Residue replacements in a minibinder against a Burkholderiaceae FCP1 homology domain protein

The target is an FCP1 homology domain-containing protein from Burkholderiaceae: MSKRTTIFLDIDGVLHPNSVGELEYGPNGPGVVGQGVCSLQTKLAERVSGKAVDIAIHSTWIYMFDLKRLQDEYLRELSAATKIYLTNRRIESRSLRITDYMRRHRLTLADVLILDDAPKEFASAPELLSRLVVCDPARGIDDPAILRQIDEFVS

The starting minibinder is: MSKEEVVQEILKLAQRIFAKHEREREDDDDDDEEDEALEQIIRTLLIEAYALLKRVRREAEEEEEQ

Here is the predicted structure of the unmutated complex.
């Protein structure tokens, strides 16, 4: 059977503009609220649905929320479309969270695509740059060129 | 360093503290109330640094629109 691929997913500057979101304390503790929070997940869910591709979250959000809360409160459409995993919370480096995940799951560079708005964070792992789709932090993935790259990867 | 860059460094420090705490917890067989309280404080620090970054970014966008 064909090998499953993986999209590494940032949230801020990818699933919504990087200025979107406000802190609100509620009955479940602190949360990120506001118009547009994770709104672009719809565009990603449409493209991964029915495809042999997993999502691995390498965002700062993995320190703020556990997987259940991410799936239930923020990423409902994406969770319905495919499997979501977290990168290792014990690793503070953004690029090392990705390379650690790839090593543990035996993924090669051809097996992955990375959606992130901060290319400077990848300077210590330059081999990842060939798989990095740099998002405009003001638009996220809402860009025809970026959506086309996702389509090509999952096809 | 810009204001946003300074706040980004604060958030990175909070992430480092959180990650270190996670590593130390997995090396300790006993969970206790002090470890849980420390984790909550570190998580709060991280979340507040995140919120500060959002406010700085929003302010920068408003200045560019003027």
């Amino acid at each position: 059977m064909s090998k499953r691929t993986t999209i590494f997913l940032d949230i801020d500057g990818v699933l919504h503009p990087n200025s979107v979101g406000e802190l609100e304390y509620g009955p479940n503790g602190p949360g990120v609220v506001g118009q547009g929070v994770c709104s672009l997940q719809t565009k990603l869910a449409e493209r991964v649905s029915g495809k042999a591709v997993d999502i691995a979250i390498h965002s700062t959000w993995i320190y703020m929320f556990d997987l259940k809360r991410l799936q239930d409160e923020y990423l409902r459409e994406l969770s319905a479309a495919t499997k979501i995993y977290l990168t290792n919370r014990r690793i503070e480096s953004r690029s090392l969270r990705i390379t650690d995940y790839m090593r543990r799951h035996r993924l090669t560079l051809a097996d992955v695509l990375i959606l992130d708005d901060a290319p400077k964070e990848f300077a210590s792992a330059p081999e990842l740059l060939s798989r990095l789709v740099v998002c405009d932090p003001a638009r996220g993935i809402d860009d025809p060129a970026i959506l086309r790259q996702i389509d090509e990867f999952v096809s | 360093m810009s204001k946003e860059e300074v706040v980004q460094e604060i958030l990175k420090l909070a992430q480092r503290i959180f990650a270190k705490h996670e590593r130390e917890r997995e090396d300790d067989d006993d969970d206790d109330e002090e470890d849980e309280a420390l984790e909550q404080i570190i998580r709060t620090l991280l979340i507040e640094a995140y919120a500060l970054l959002k406010r700085v970014r929003r302010e920068a966008e408003e200045e560019e629109e003027q």

All structures and outcomes here are computed rather than measured, so real binding may differ.

Round 1. Ala19→Ile and Glu26→Tyr change the binder's first helix, where Ala19 touches target Arg90 and Glu92, and Glu26 forms a salt bridge with Arg90. The pair outperforms the start in silico and becomes the incumbent, the best design so far. Ile19 also reaches target Tyr63, while Tyr26 finds no lasting partner. Fuller packing at 19 may explain the gain, though neither replacement is tested alone.

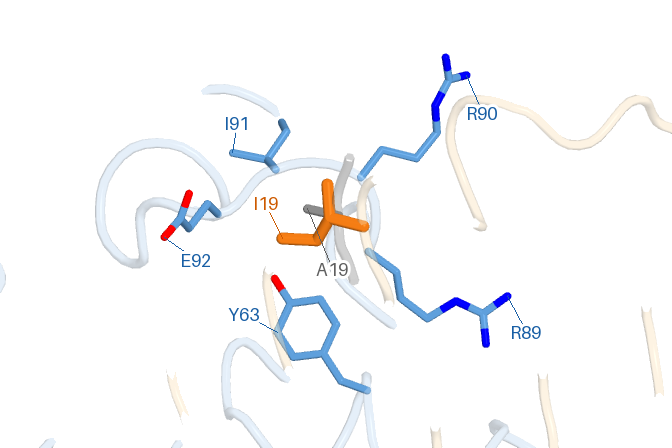
Ala19→Ile near target Tyr63, Arg90 and Glu92, with the old side chain gray, the new one orange and target residues blue. In every panel, a dashed line is a polar contact in that particular model; the text follows the consensus of the predictions, so the two can differ.

Round 2. Phe18→Tyr and Glu22→Arg in helix 1 accompany Leu46→Ala in helix 2. Phe18 and Leu46 rest on target Tyr63, Phe18 also meets Arg89, and Glu22 pairs with Arg89. The combination is predicted to be very damaging. Tyr18 only grazes Tyr63, Ala46 loses contact, and Arg22 sits beside the target's positive Arg90. Lost packing and charge repulsion could both contribute.

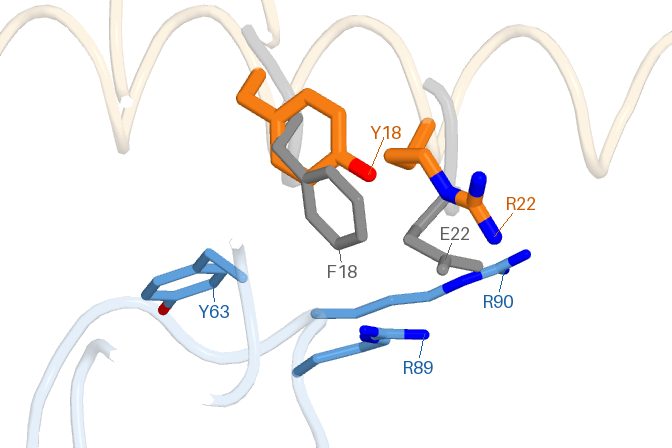
Phe18→Tyr and Glu22→Arg near target Tyr63, Arg89 and Arg90.

Round 3. Phe18→Pro replaces the ring lying against target Tyr63 and Arg89. Predicted binding weakens sharply. Pro18 holds no contact, and neighboring Ile19 loses target Arg90 and Glu92. Proline lacks a backbone NH, so it probably distorts the helix besides removing the ring.

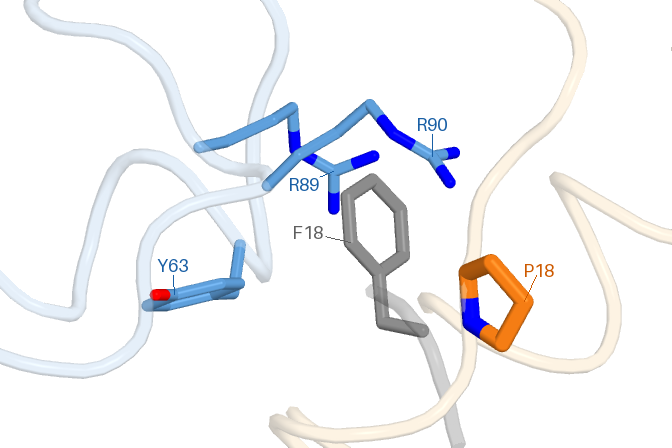
Phe18→Pro near target Tyr63, Arg89 and Arg90.

Round 4. Ile19→Arg comes with Arg43→His. Ile19 touches target Tyr63, Arg90 and Glu92, while Arg43, in helix 2, hydrogen-bonds to the backbone of target Tyr63 and Met64. The design underperforms the incumbent by far in silico. Arg19 gains a hydrogen bond to Tyr63 and a salt bridge with Glu92, but His43 keeps only the Met64 bond. Either a shortened anchor at 43 or a new positive charge beside target Arg89 and Arg90 may outweigh the gains.

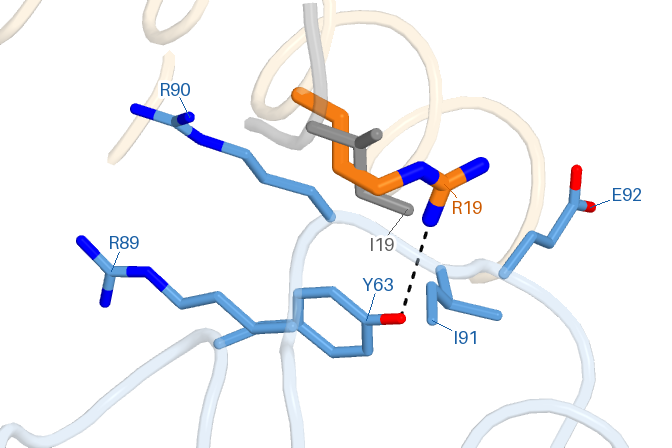
Ile19→Arg near target Tyr63, Arg89, Arg90 and Glu92.

Round 5. Tyr50→Gln replaces a helix 2 ring that hydrogen-bonds to target Asp12 and Trp61 and touches Val32 and Met64. It is predicted to be advantageous and is carried forward. Gln50 retains just the Asp12 bond and Met64 packing, while binder Lys54 now reaches Val32. The contacts do not clearly explain the gain, though a slimmer side chain may relieve crowding.

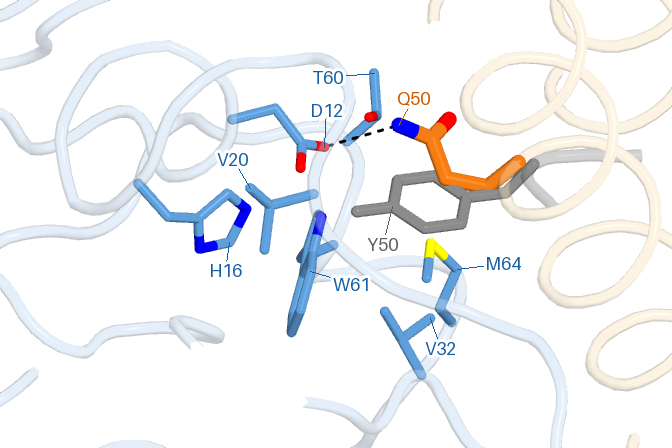
Tyr50→Gln near target Asp12, Val32, Trp61 and Met64.

Round 6. Ile19→Ala is paired with Lys54→Asn. Ile19 contacts target Tyr63, Arg90 and Glu92; Lys54, in helix 2, pairs with target Asp12 and lies along Ser19, Val20, Gly21 and Val32. The result is predicted to be severely damaging, and no reliable bound arrangement emerges. Shortening both side chains plausibly loosens both helices at once.

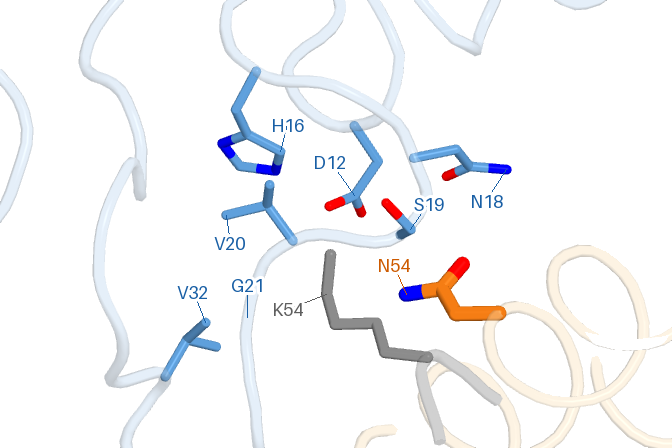
Lys54→Asn near target Asp12, Ser19, Val20 and Val32.

Round 7. Arg23→Asn alters a helix 1 residue that touches target Arg90 and hydrogen-bonds to its backbone. The replacement is predicted to be tolerated, with no clear gain, so the incumbent stays. Asn23 hardly reaches Arg90. Relief from neighboring positive charges may offset the lost contact.

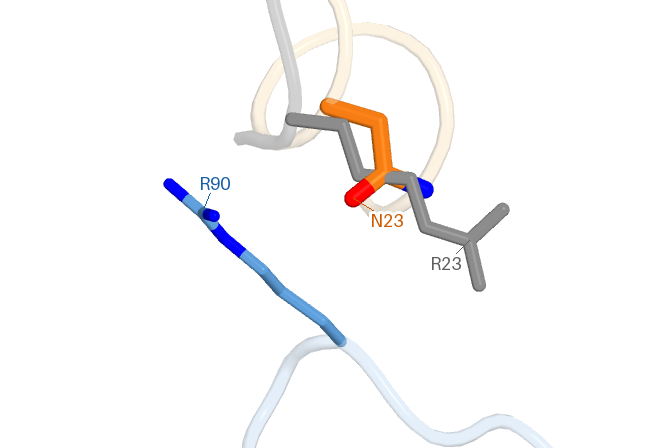
Arg23→Asn near target Arg90.

Round 8. Gln15→Leu in helix 1 joins Glu48→Asp in helix 2. Gln15 hydrogen-bonds to target Tyr63 and the Glu92 backbone; Glu48 touches target Leu23 and bonds to Tyr25. Together they are predicted to weaken binding greatly. Leu15 still packs but cannot form those bonds, and the shorter Asp48 keeps Tyr25 but misses Leu23. Either loss could be responsible.

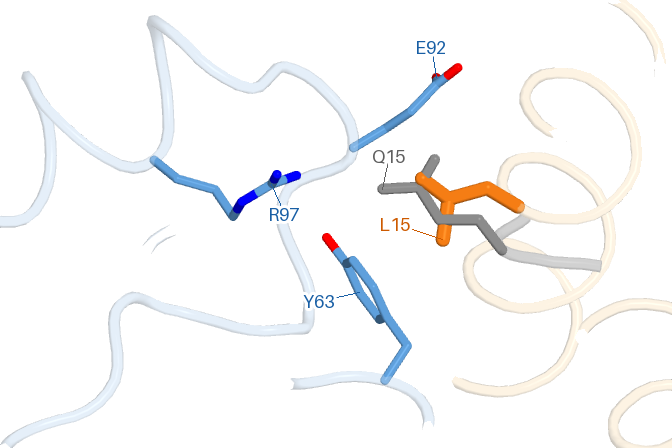
Gln15→Leu near target Tyr63 and Glu92.

Round 9. Glu48→Lys and Glu61→Leu replace two helix 2 acids, which hydrogen-bond to target Tyr25 and Ser19 respectively. In silico, this design underperforms badly. Lys48 touches target Leu23, but both bonds disappear and Leu61 has no stable partner. Losing these hydrogen-bond acceptors is a possible cause.

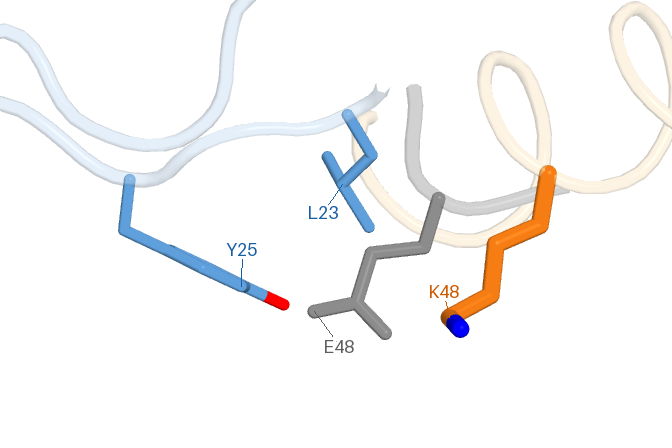
Glu48→Lys near target Leu23 and Tyr25.

Round 10. Arg43→Pro and Arg58→Glu replace helix 2 arginines that bond to the target backbone, Arg43 at Tyr63 and Met64, and Arg58 at Ser19 and Gly21. The pair is predicted to be highly damaging, leaving the binder without a dependable placement. Neither new side chain can donate those hydrogen bonds, and proline may also bend the helix.

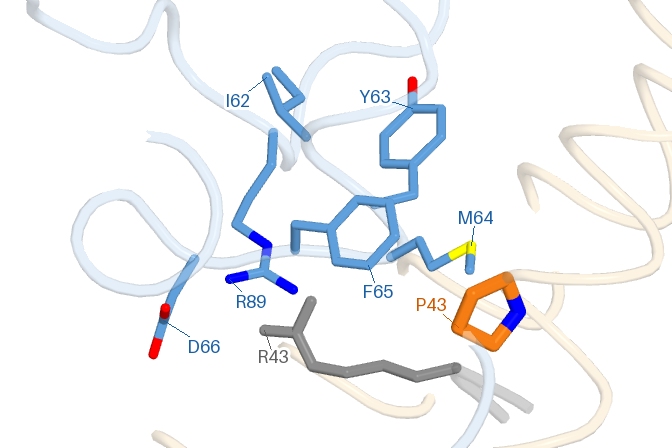
Arg43→Pro near target Tyr63, Met64 and Arg89.

Round 11. Arg23→Ile, Asp27→Val and Lys54→Tyr arrive together. Arg23 contacts target Arg90, Asp27 in the same helix has no regular partner, and Lys54 pairs with target Asp12 alongside the Ser19–Gly21 loop. The trio is predicted to strengthen binding and becomes the incumbent. Ile23 touches Arg90 without charge repulsion, and Val27 stays off the interface. Tyr54 hydrogen-bonds to target Asp12 and Trp61 while covering the loop and Val32. That fit looks favorable, but the credit cannot be divided here.

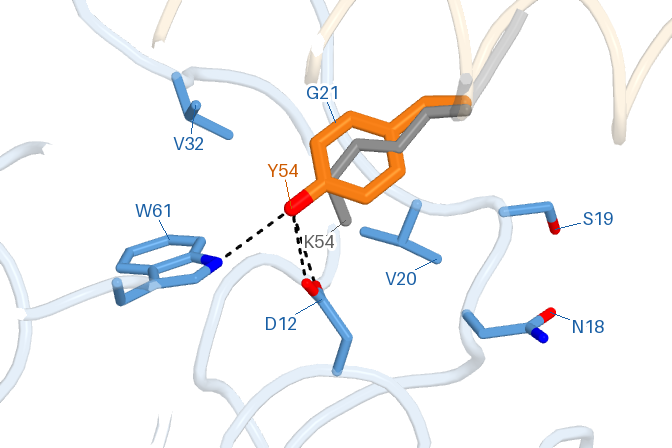
Lys54→Tyr near target Asp12, Ser19, Val20, Val32 and Trp61.

Round 12. Tyr54→Leu replaces the side chain bonded to target Asp12 and Trp61. It underperforms the incumbent in silico. Leu54 still touches the Ser19–Gly21 loop but loses both bonds and Val32. This suggests the position needs reach and a polar tip as well as greasy surface.

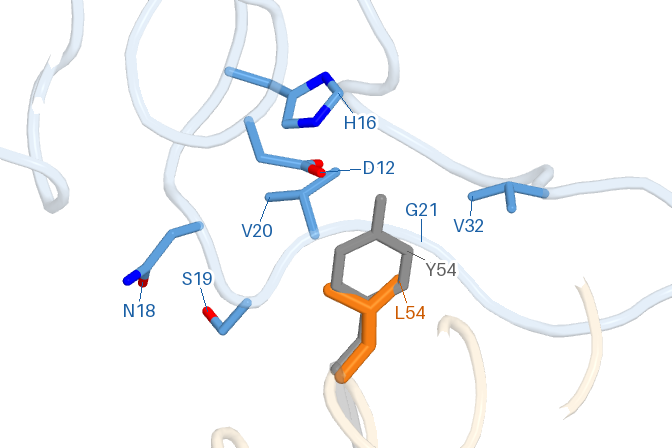
Tyr54→Leu near target Asp12, Ser19, Val20 and Val32.

Round 13. Phe18→Arg changes the helix 1 ring resting on target Tyr63. Binding is predicted to weaken drastically, with no trustworthy docked structure. As with proline, losing the flat nonpolar ring probably matters, and arginine might also be repelled by target Arg89.

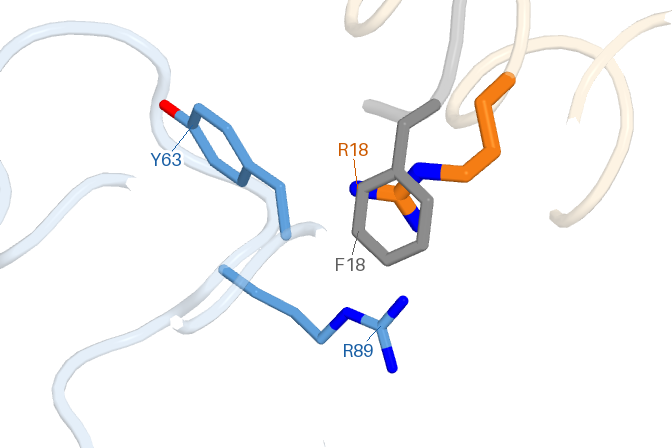
Phe18→Arg near target Tyr63 and Arg89.

Round 14. Ile19→Val trims a methyl group from the residue touching target Tyr63, Arg90 and Glu92. It is predicted to be tolerated but no better, so Ile19 remains. Val19 keeps all three contacts and adds target Ile91, suggesting that either branched hydrophobic residue fits.

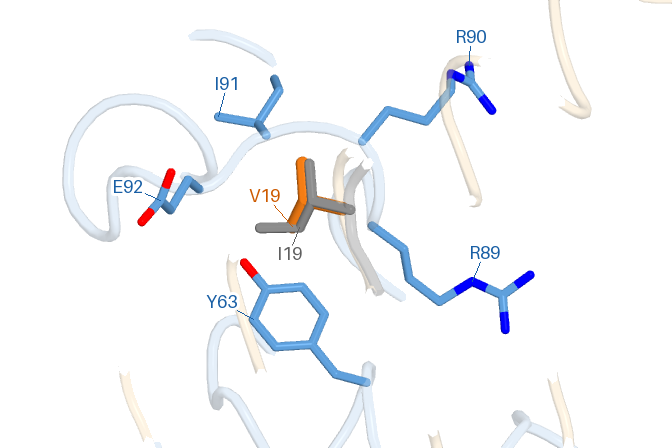
Ile19→Val near target Tyr63, Arg90, Ile91 and Glu92.

Round 15. Glu61→Ile replaces the acid near the end of helix 2 that bonds to target Ser19. The design performs about level with the incumbent in silico and is not adopted. Ile61 only brushes Ser19, so this peripheral bond seems dispensable. That makes Lys48 the likelier, though unproven, culprit in round 9.

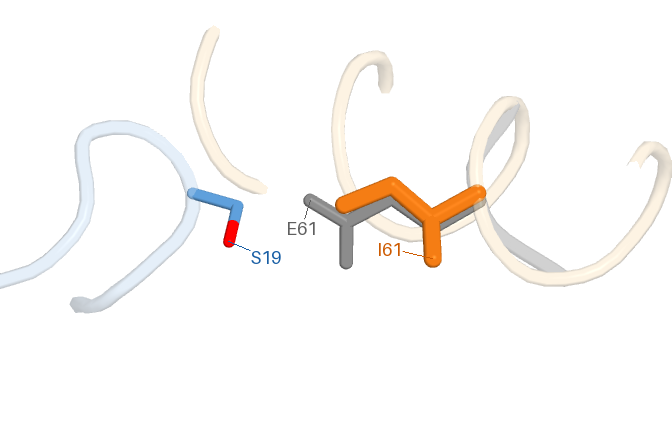
Glu61→Ile near target Ser19.

Round 16. Tyr26→Glu, Glu48→Ile and Tyr54→Val are combined. In the incumbent, Tyr26 leans on target Arg90, Glu48 contacts Leu23 and Tyr25, and Tyr54 bonds to Asp12 and Trp61. The set is predicted to be damaging. Glu26 restores a salt bridge with Arg90, but Ile48 scarcely meets its partners and Val54 touches only target Ser19 and Val20. The helix 2 losses probably dominate, consistent with round 12.

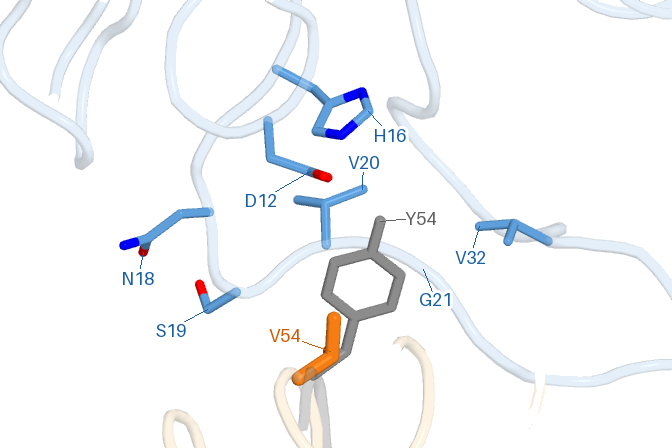
Tyr54→Val near target Asp12, Ser19, Val20 and Val32.

Round 17. Arg57→Tyr replaces a helix 2 residue that lies along target Asn18 and Ser19 and bonds to the Asn18 backbone. Predicted binding falls steeply, and no convincing complex forms. A rigid ring may be unable to follow this loop as flexible arginine does.

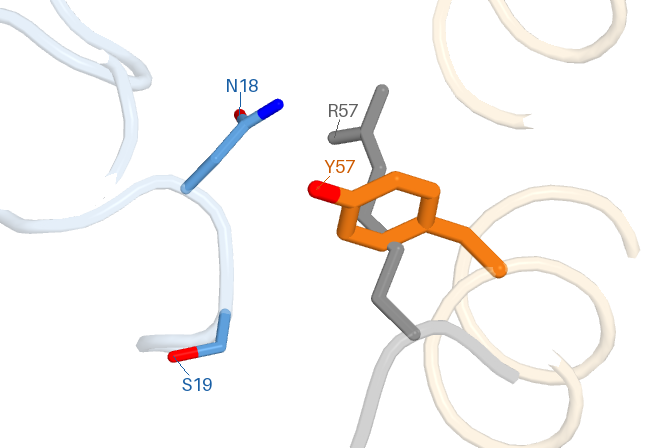
Arg57→Tyr near target Asn18 and Ser19.

Round 18. Gln15→Glu adds a negative charge where helix 1 meets target Thr60 and Tyr63. The design underperforms in silico. Glu15 keeps both contacts, so packing does not explain the drop, although binder Glu22 loses its salt bridge with target Arg89. Placing an acid near target Glu92 may be costly.

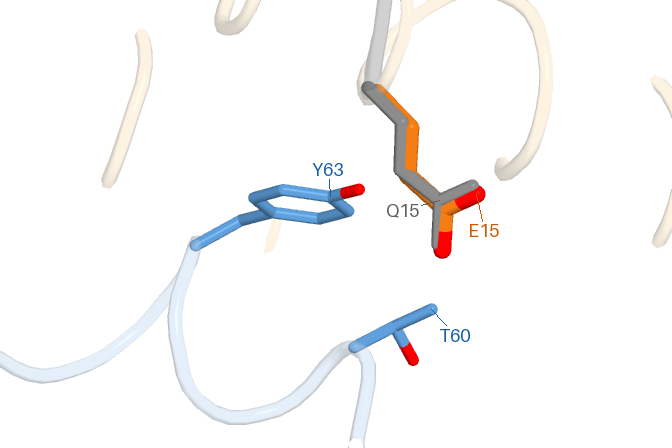
Gln15→Glu near target Thr60 and Tyr63.

The best design comes from round 11 and carries Ala19→Ile, Arg23→Ile, Glu26→Tyr, Asp27→Val, Tyr50→Gln and Lys54→Tyr. It far outperforms the start in silico, with a confidently predicted interface.

Its sequence is: MSKEEVVQEILKLAQRIFIKHEIERYVDDDDDEEDEALEQIIRTLLIEAQALLYRVRREAEEEEEQ

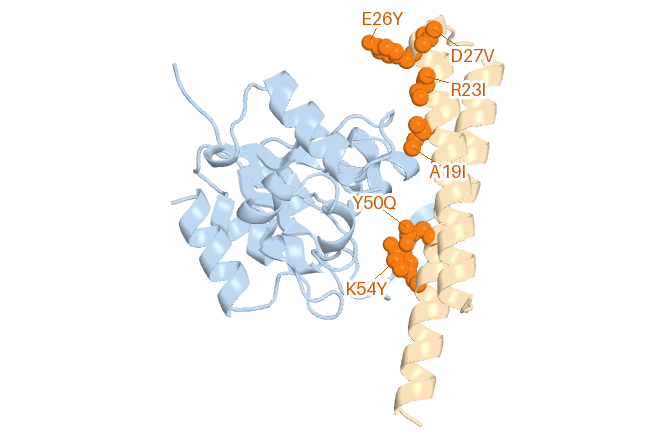
The final complex, with the target pale blue, the binder pale orange and side chains that differ from the start as orange spheres.

On helix 1, the predictions favor neutral, polar Gln15, aromatic Phe18 and branched Ile or Val at 19, all against target Tyr63. Glu22 complements target Arg89, and position 23 does not need its positive charge.

On helix 2, they favor Tyr54 reaching target Asp12 and Trp61, slim Gln50 against Met64, and Arg57 along the Asn18–Ser19 loop. Arg43, Leu46, Glu48 and Arg58 also look worth keeping, though each was changed only alongside other residues. Position 61 is more forgiving.

The predictions argue against proline in the contact helices, an acid at 15, a ring at 57, shorter side chains at 54, and new positive charges facing target Arg89 and Arg90.